An arginine on a strand of the target, a sensory transduction regulator from Ekhidna, stands out at this site: all three CDR loops of the starting nanobody touch it. The structures and binding effects described here are computed predictions, not measurements.

Target sequence: MNYRKFSQNFAKEIGGEFREYDDTQSVIIVPLKDGRFQTVTGHIVEHSGYKREVVHLKSKVCKLTYDIPYLDCLEASKEYPYTKFIVEDGFLKVEAINFLVNLKDKMVKEMILEIAQHADDWELKITGKDIH

Starting nanobody: QWQLVESGGGLVQAGGSLRLSCTASGFDFSDAFFGWYRQTAGNEREWVAFITSEGRTYYADSVKGRFTISRDNAKNTVYLQMNSLKPEDTAVYYCAALDIRDQTSSWGQGTPVTVSS

The two are predicted to dock like this:
Amino acid sequence: MNYRKFSQNFAKEIGGEFREYDDTQSVIIVPLKDGRFQTVTGHIVEHSGYKREVVHLKSKVCKLTYDIPYLDCLEASKEYPYTKFIVEDGFLKVEAINFLVNLKDKMVKEMILEIAQHADDWELKITGKDIH
Amino acid sequence: QWQLVESGGGLVQAGGSLRLSCTASGFDFSDAFFGWYRQTAGNEREWVAFITSEGRTYYADSVKGRFTISRDNAKNTVYLQMNSLKPEDTAVYYCAALDIRDQTSSWGQGTPVTVSS
């Protein structure tokens, strides 16, 4: 799979947009229900331990300055086959990683849509009691 | 840090028109996505329209054919032209921005619109 070309085509297919900022990391802007959009960053990188390429997807949920319900996040992770919560660079994020050789195009599309929806849902839950 | 400031709200009779403006500062306007939402008391915020950095537009079914979203990158401004207004369009209207490079979202403070019958 050529991930850059795949993500450009998928962004167009779903009515979103595609960006690439001075490296191999691609950003898909995913349209969601209720007119929201969520960014999903992705790239292909060799896992140092397994010496195999992985598709690595991330999406920001919110800053860690919010009061994060970590236990609820851990419990929710049981419901999503691709997605897990991480803490990175001062943000709560959601992440999906899998070996490139194990993935069909349909699965990568599902991963992108799931991670985008999951990130947006939890951003709203954590920050959106009172959207000002 | 960037800011969104809405203006152009007010009182209008049913069948009338208003143009809302949203002026943004403090970031790369041309690479951002923008939307309009509206909210009535006691209800969740409802999406109205969205415009991408490439100029593609999307509308909620309830406003299609009556509302037009547009952007002027030279003025750092997003517009919502609202025509054929109905009393059910009464709400506080919020501008929203998605900064693509930073992958962060922002809201304006809102501008109230009242449509009298």

Numbering runs sequentially along each chain, not by an antibody scheme. All edits are to the binder, and "the reference" is the best design so far.

## Candidate 1: T52Y

Thr52 in CDR2 only grazes target Glu17. With tyrosine, the modelled interface improves, and this becomes the reference. The pose shifts, and Tyr52 hydrogen-bonds to the target's Gly15 backbone while lying against Gly15, Gly16, Glu17 and Ile29. The glycines probably leave room for a flat ring.

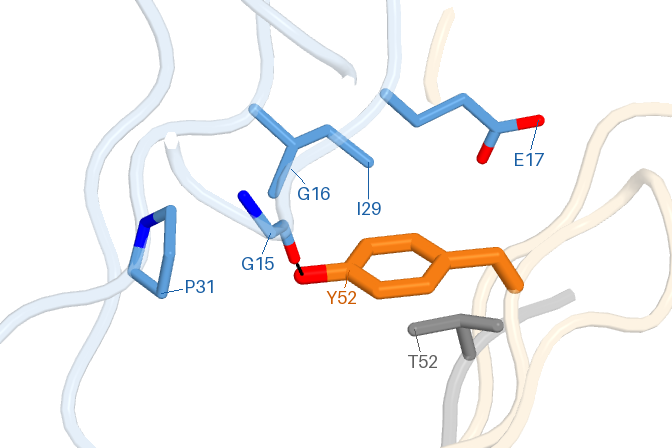
T52Y (old side chain gray, new orange) with target Gly15, Gly16, Glu17 and Ile29 (blue). Only one of the repeated predictions is pictured each time, with dashes for its possible hydrogen bonds; the discussion ignores those that don't recur across predictions.

## Candidate 2: Y58D, I100M

Binder Tyr58 touches target Gly15, while Ile100 in CDR3 rests on target Arg19, Val27 and Ile29. The pair scores far below the reference. No reliable pose emerges, and neither edit can be singled out.

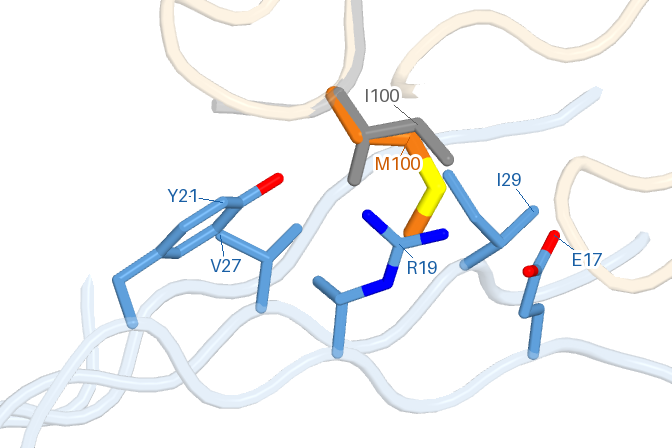
I100M with target Arg19, Val27 and Ile29.

## Candidate 3: E54M

Glu54 in CDR2 makes a backbone hydrogen bond with target Glu17, despite their like charges. Methionine is predicted to diminish binding sharply, leaving the pose uncertain. Removing an apparent repulsion does not help, perhaps because glutamate supports the loop's conformation.

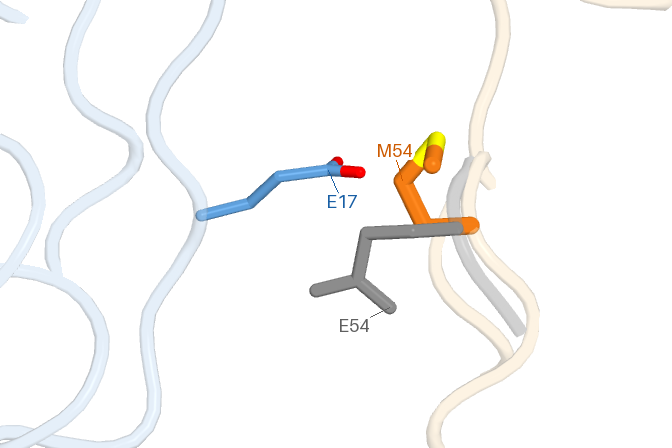
E54M beside target Glu17.

## Candidate 4: E54N, R56S, Y58K, I100V

Binder Glu54, Arg56 and Tyr58 meet target Glu17, Gly16 and Gly15 respectively, and binder Ile100 covers target Arg19, Val27 and Ile29. This set underperforms badly in silico. Without a dependable pose, contacts cannot explain why.

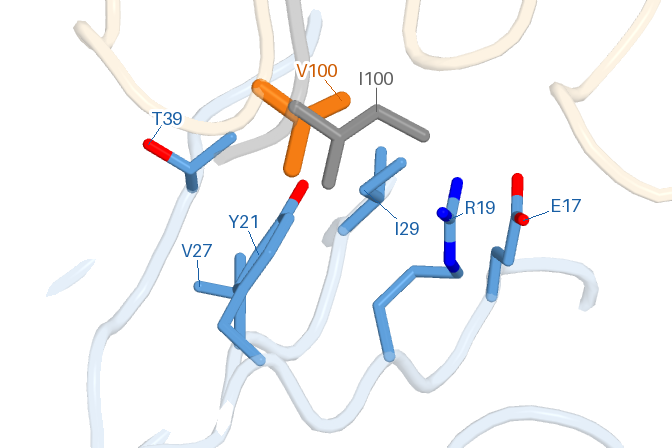
I100V with target Arg19, Val27 and Ile29.

## Candidate 5: D31E, S53N, E54Y, Y58Q

Asp31 in CDR1 forms a salt bridge with target Arg19 and a hydrogen bond with Tyr21. Binder Ser53 bonds to target Glu17 and Arg19, while binder Glu54 and Tyr58 touch Glu17 and Gly15. The modelled interface deteriorates severely, with no trustworthy pose. Replacing Glu54 is again a suspect, though not isolated here.

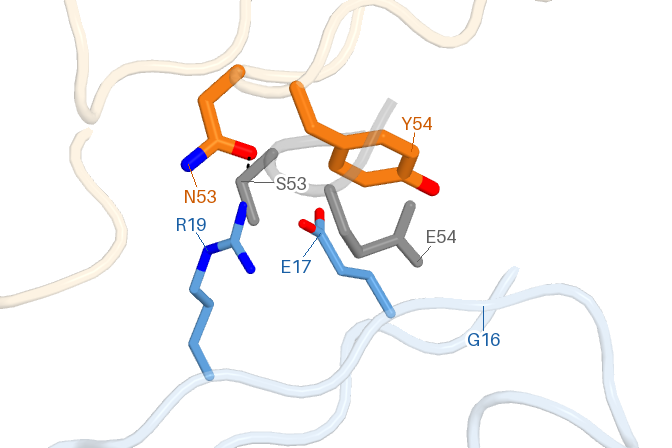
S53N and E54Y near target Gly16, Glu17 and Arg19.

## Candidate 6: S53T

Ser53 in CDR2 hydrogen-bonds to both Glu17 and Arg19 of the target. Threonine scores below the reference. It keeps the Glu17 bonds but drops the one to Arg19, and binder Asp31 loses target Tyr21. In this background, the added methyl may nudge the loops out of position.

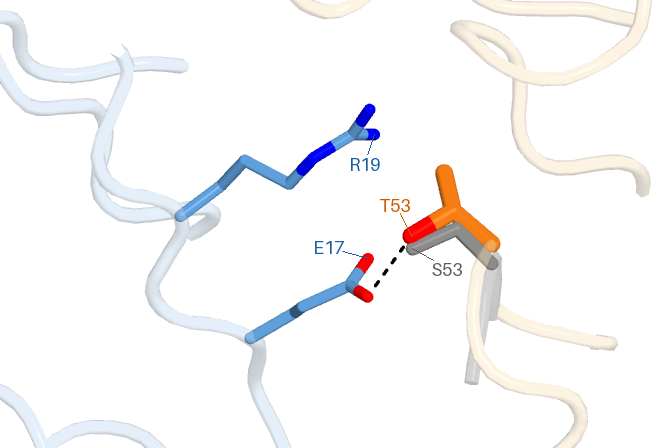
S53T with target Glu17 and Arg19.

## Candidate 7: Y52T, Y58K

Both CDR2 tyrosines touch target Gly15, with Tyr52 also reaching Gly16, Glu17 and Ile29. Predicted binding is about unchanged, so the reference stays. Neither new residue makes much contact, but the pose shifts and binder Arg56 gains a salt bridge to target Glu17, which may offset the lost rings.

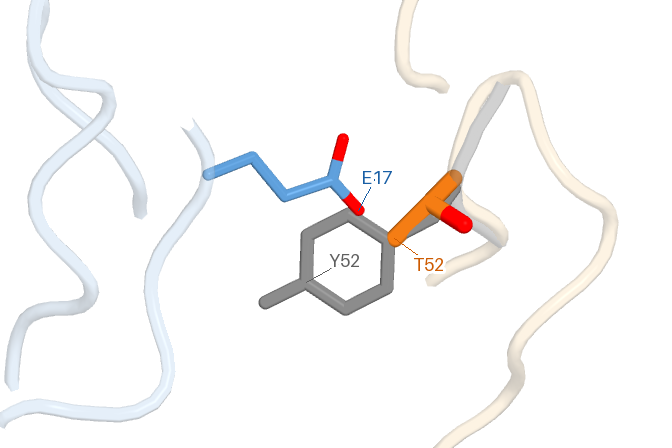
Y52T near target Glu17, with the old binder laid onto the new pose.

## Candidate 8: F33L, S105K

Phe33 in CDR1 sits against target Ile29 and Phe37, whereas Ser105 in CDR3 has no lasting contact. Together the edits are predicted to boost binding, and both carry forward.

Leu33 retains Ile29. Lys105 forms salt bridges with the target's helical Asp120 and Glu123, and hydrogen-bonds to Gln38 and the Phe37 backbone. A long, positive side chain reaching this acidic patch is the likely benefit, although neither edit is tested alone.

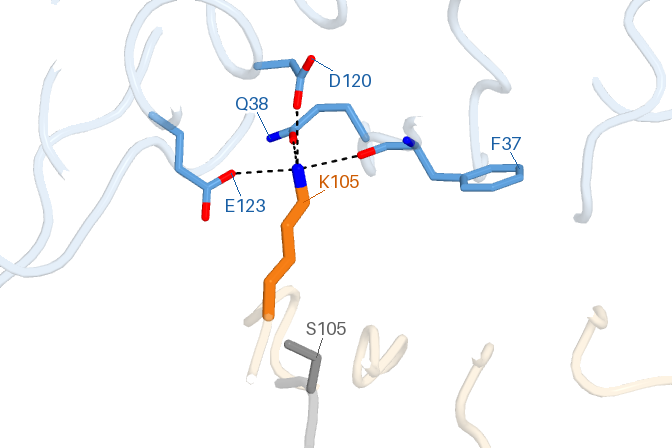
S105K with target Phe37, Gln38, Asp120 and Glu123.

## Candidate 9: Y52F, S53T, D102S, Q103G

All four original residues hydrogen-bond to the target: Tyr52 to Gly15, Ser53 to Glu17 and Arg19, and, in CDR3, Asp102 to Lys60 and Gln103 to Thr39. The candidate underperforms in silico. Thr53 and Ser102 preserve their bonds, but Phe52 lacks the hydroxyl for Gly15 and Gly103 only brushes Thr39. Those losses may contribute.

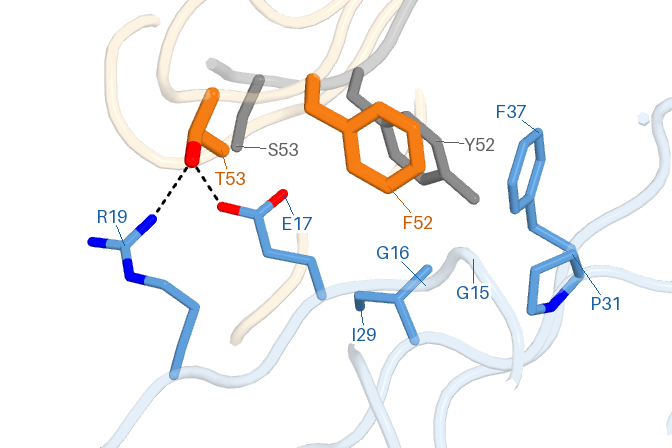
Y52F and S53T with target Gly15, Gly16, Glu17 and Arg19.

## Candidate 10: E54N, I100A

Binder Glu54 has its backbone bond to target Glu17, and binder Ile100 spans target Arg19, Tyr21, Val27 and Ile29. Here the modelled interface deteriorates. Both replacements hardly reach their partners, and binder Ser53 also loses its backbone bond to Glu17, suggesting that CDR2 loosens from the strand.

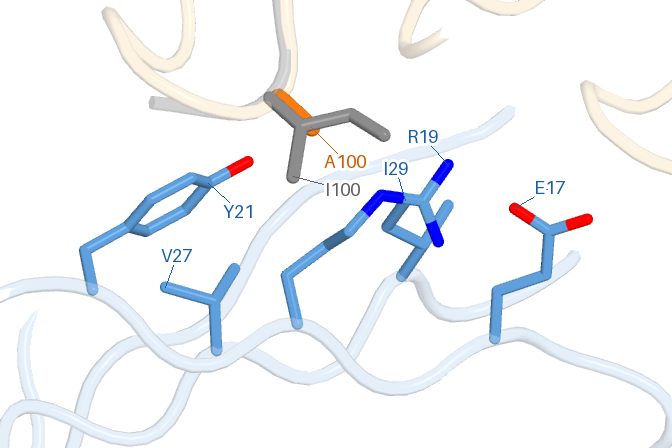
I100A with target Arg19, Tyr21, Val27 and Ile29.

## Candidate 11: I100A, Q103G

In CDR3, Ile100 covers that same patch and Gln103 bonds to target Thr39. Shortening both is predicted to diminish binding. Only glancing contacts remain at either position, so this background may not tolerate losing so much packing at once.

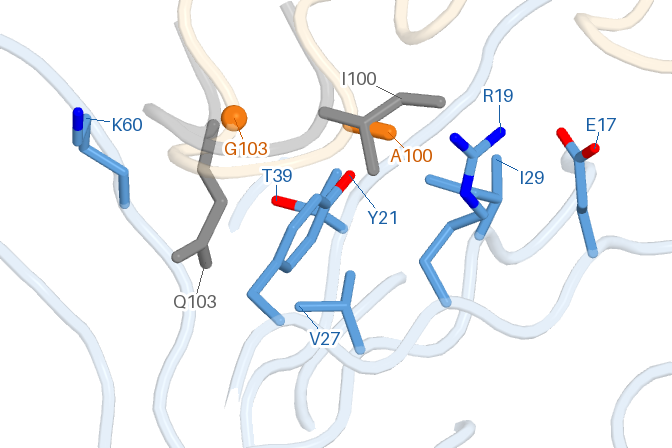
I100A and Q103G with target Arg19, Tyr21, Ile29 and Thr39.

## Candidate 12: S53T, I100A

Binder Ser53 and Ile100 share target Arg19 among their partners. The candidate scores about level with the reference, which stays. Ala100 keeps only target Tyr21, while Thr53 both bonds to and leans on Glu17 and Arg19. A larger residue at 53 may compensate for a smaller one at 100.

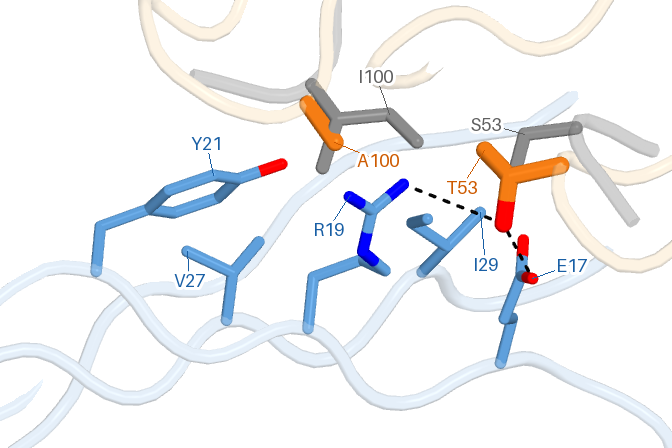
S53T and I100A around target Glu17, Arg19 and Tyr21.

## Candidate 13: F50V, R101Y

Phe50 in CDR2 contacts target Phe37, and Arg101 in CDR3 lies against target Tyr21. The result scores below the reference. Val50 still reaches Phe37 and Tyr101 touches Arg19 and Tyr21, but binder Asp31 and Ile100 lose Tyr21. The new ring may displace them, though the smaller valine could also matter.

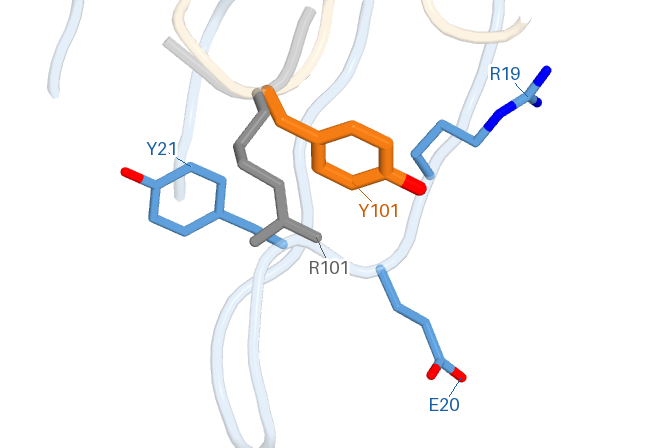
R101Y with target Arg19, Glu20 and Tyr21.

## Candidate 14: S53T, D99E, I100A, D102S

Binder Ser53 and Ile100 again start against target Arg19. In CDR3, Asp99 has no stable partner and Asp102 makes a backbone bond with target Lys60. This combination outperforms the reference in silico, and all four edits are kept.

Thr53 presses against target Glu17 and Arg19, Ala100 touches Arg19 and Ile29, Ser102 keeps the Lys60 bond, and Glu99 stays unengaged. Comparison with candidate 12 points to D99E, D102S or both, but their contacts do not explain the gain.

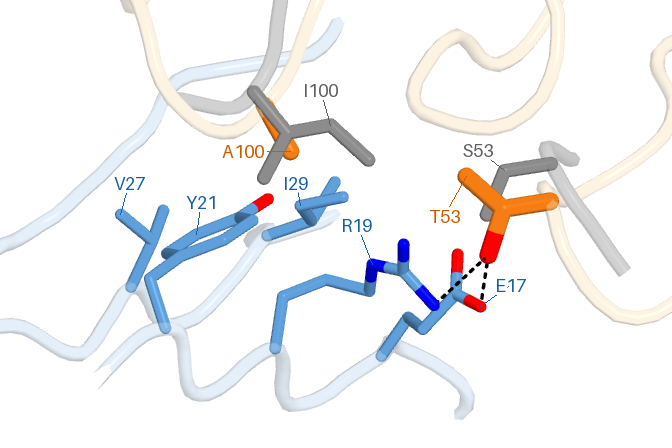
S53T and I100A with target Glu17, Arg19 and Ile29.

## Candidate 15: F34M, Q103G

Phe34 in CDR1 makes no persistent target contact, while binder Gln103 bonds to target Thr39 and touches Lys60. The modelled interface improves, and both edits are adopted.

Met34 stays off the target and Gly103 only skims Thr39, but binder Tyr52 gains target Ile29 and binder Leu98 gains Phe37. The loops may be settling differently. Since Q103G also appears in two unfavorable candidates, glycine cannot be called a general improvement.

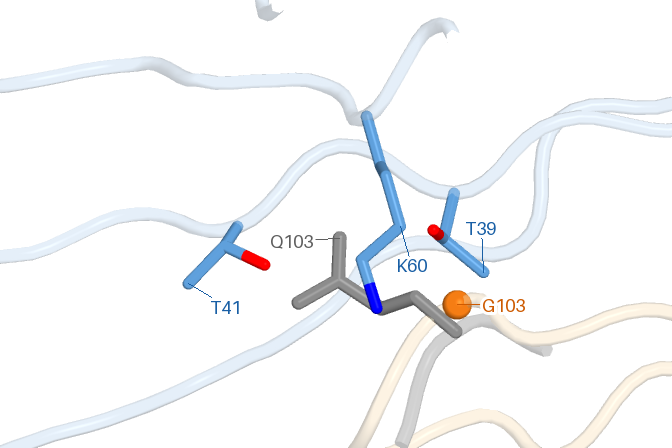
Q103G with target Thr39, Thr41 and Lys60.

## What the predictions favor

Candidate 15 is the best overall, scoring far above the start with a confidently predicted interface. It carries F33L, F34M, T52Y, S53T, D99E, I100A, D102S, Q103G and S105K.

Final nanobody: QWQLVESGGGLVQAGGSLRLSCTASGFDFSDALMGWYRQTAGNEREWVAFIYTEGRTYYADSVKGRFTISRDNAKNTVYLQMNSLKPEDTAVYYCAALEARSGTKSWGQGTPVTVSS

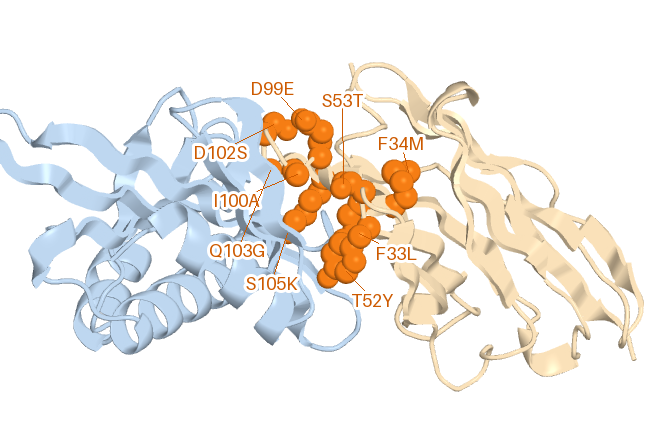
The final complex, with the target pale blue, the binder pale orange and side chains that differ from the start as orange spheres.

The predictions favor a binder whose CDR2 follows target Gly15 to Glu17, with tyrosine at 52, a small hydroxyl residue at 53, glutamate at 54 and arginine at 56. Tyr52 is the only edit that helps when tested alone, though an alternative pose manages without it. Two charged anchors accompany this: binder Asp31 against target Arg19, and binder Lys105 against target Asp120 and Glu123. Hydrophobic side chains at binder positions 33, 50 and 98 cover target Ile29 and Phe37.

The models argue against replacing binder Glu54, since every candidate that does so fares worse, and against edits that pull binder Asp31 off target Tyr21. Small residues at binder positions 100 and 103 depend on context: Ala100 holds up only alongside Thr53, and Gly103 only in the final combination.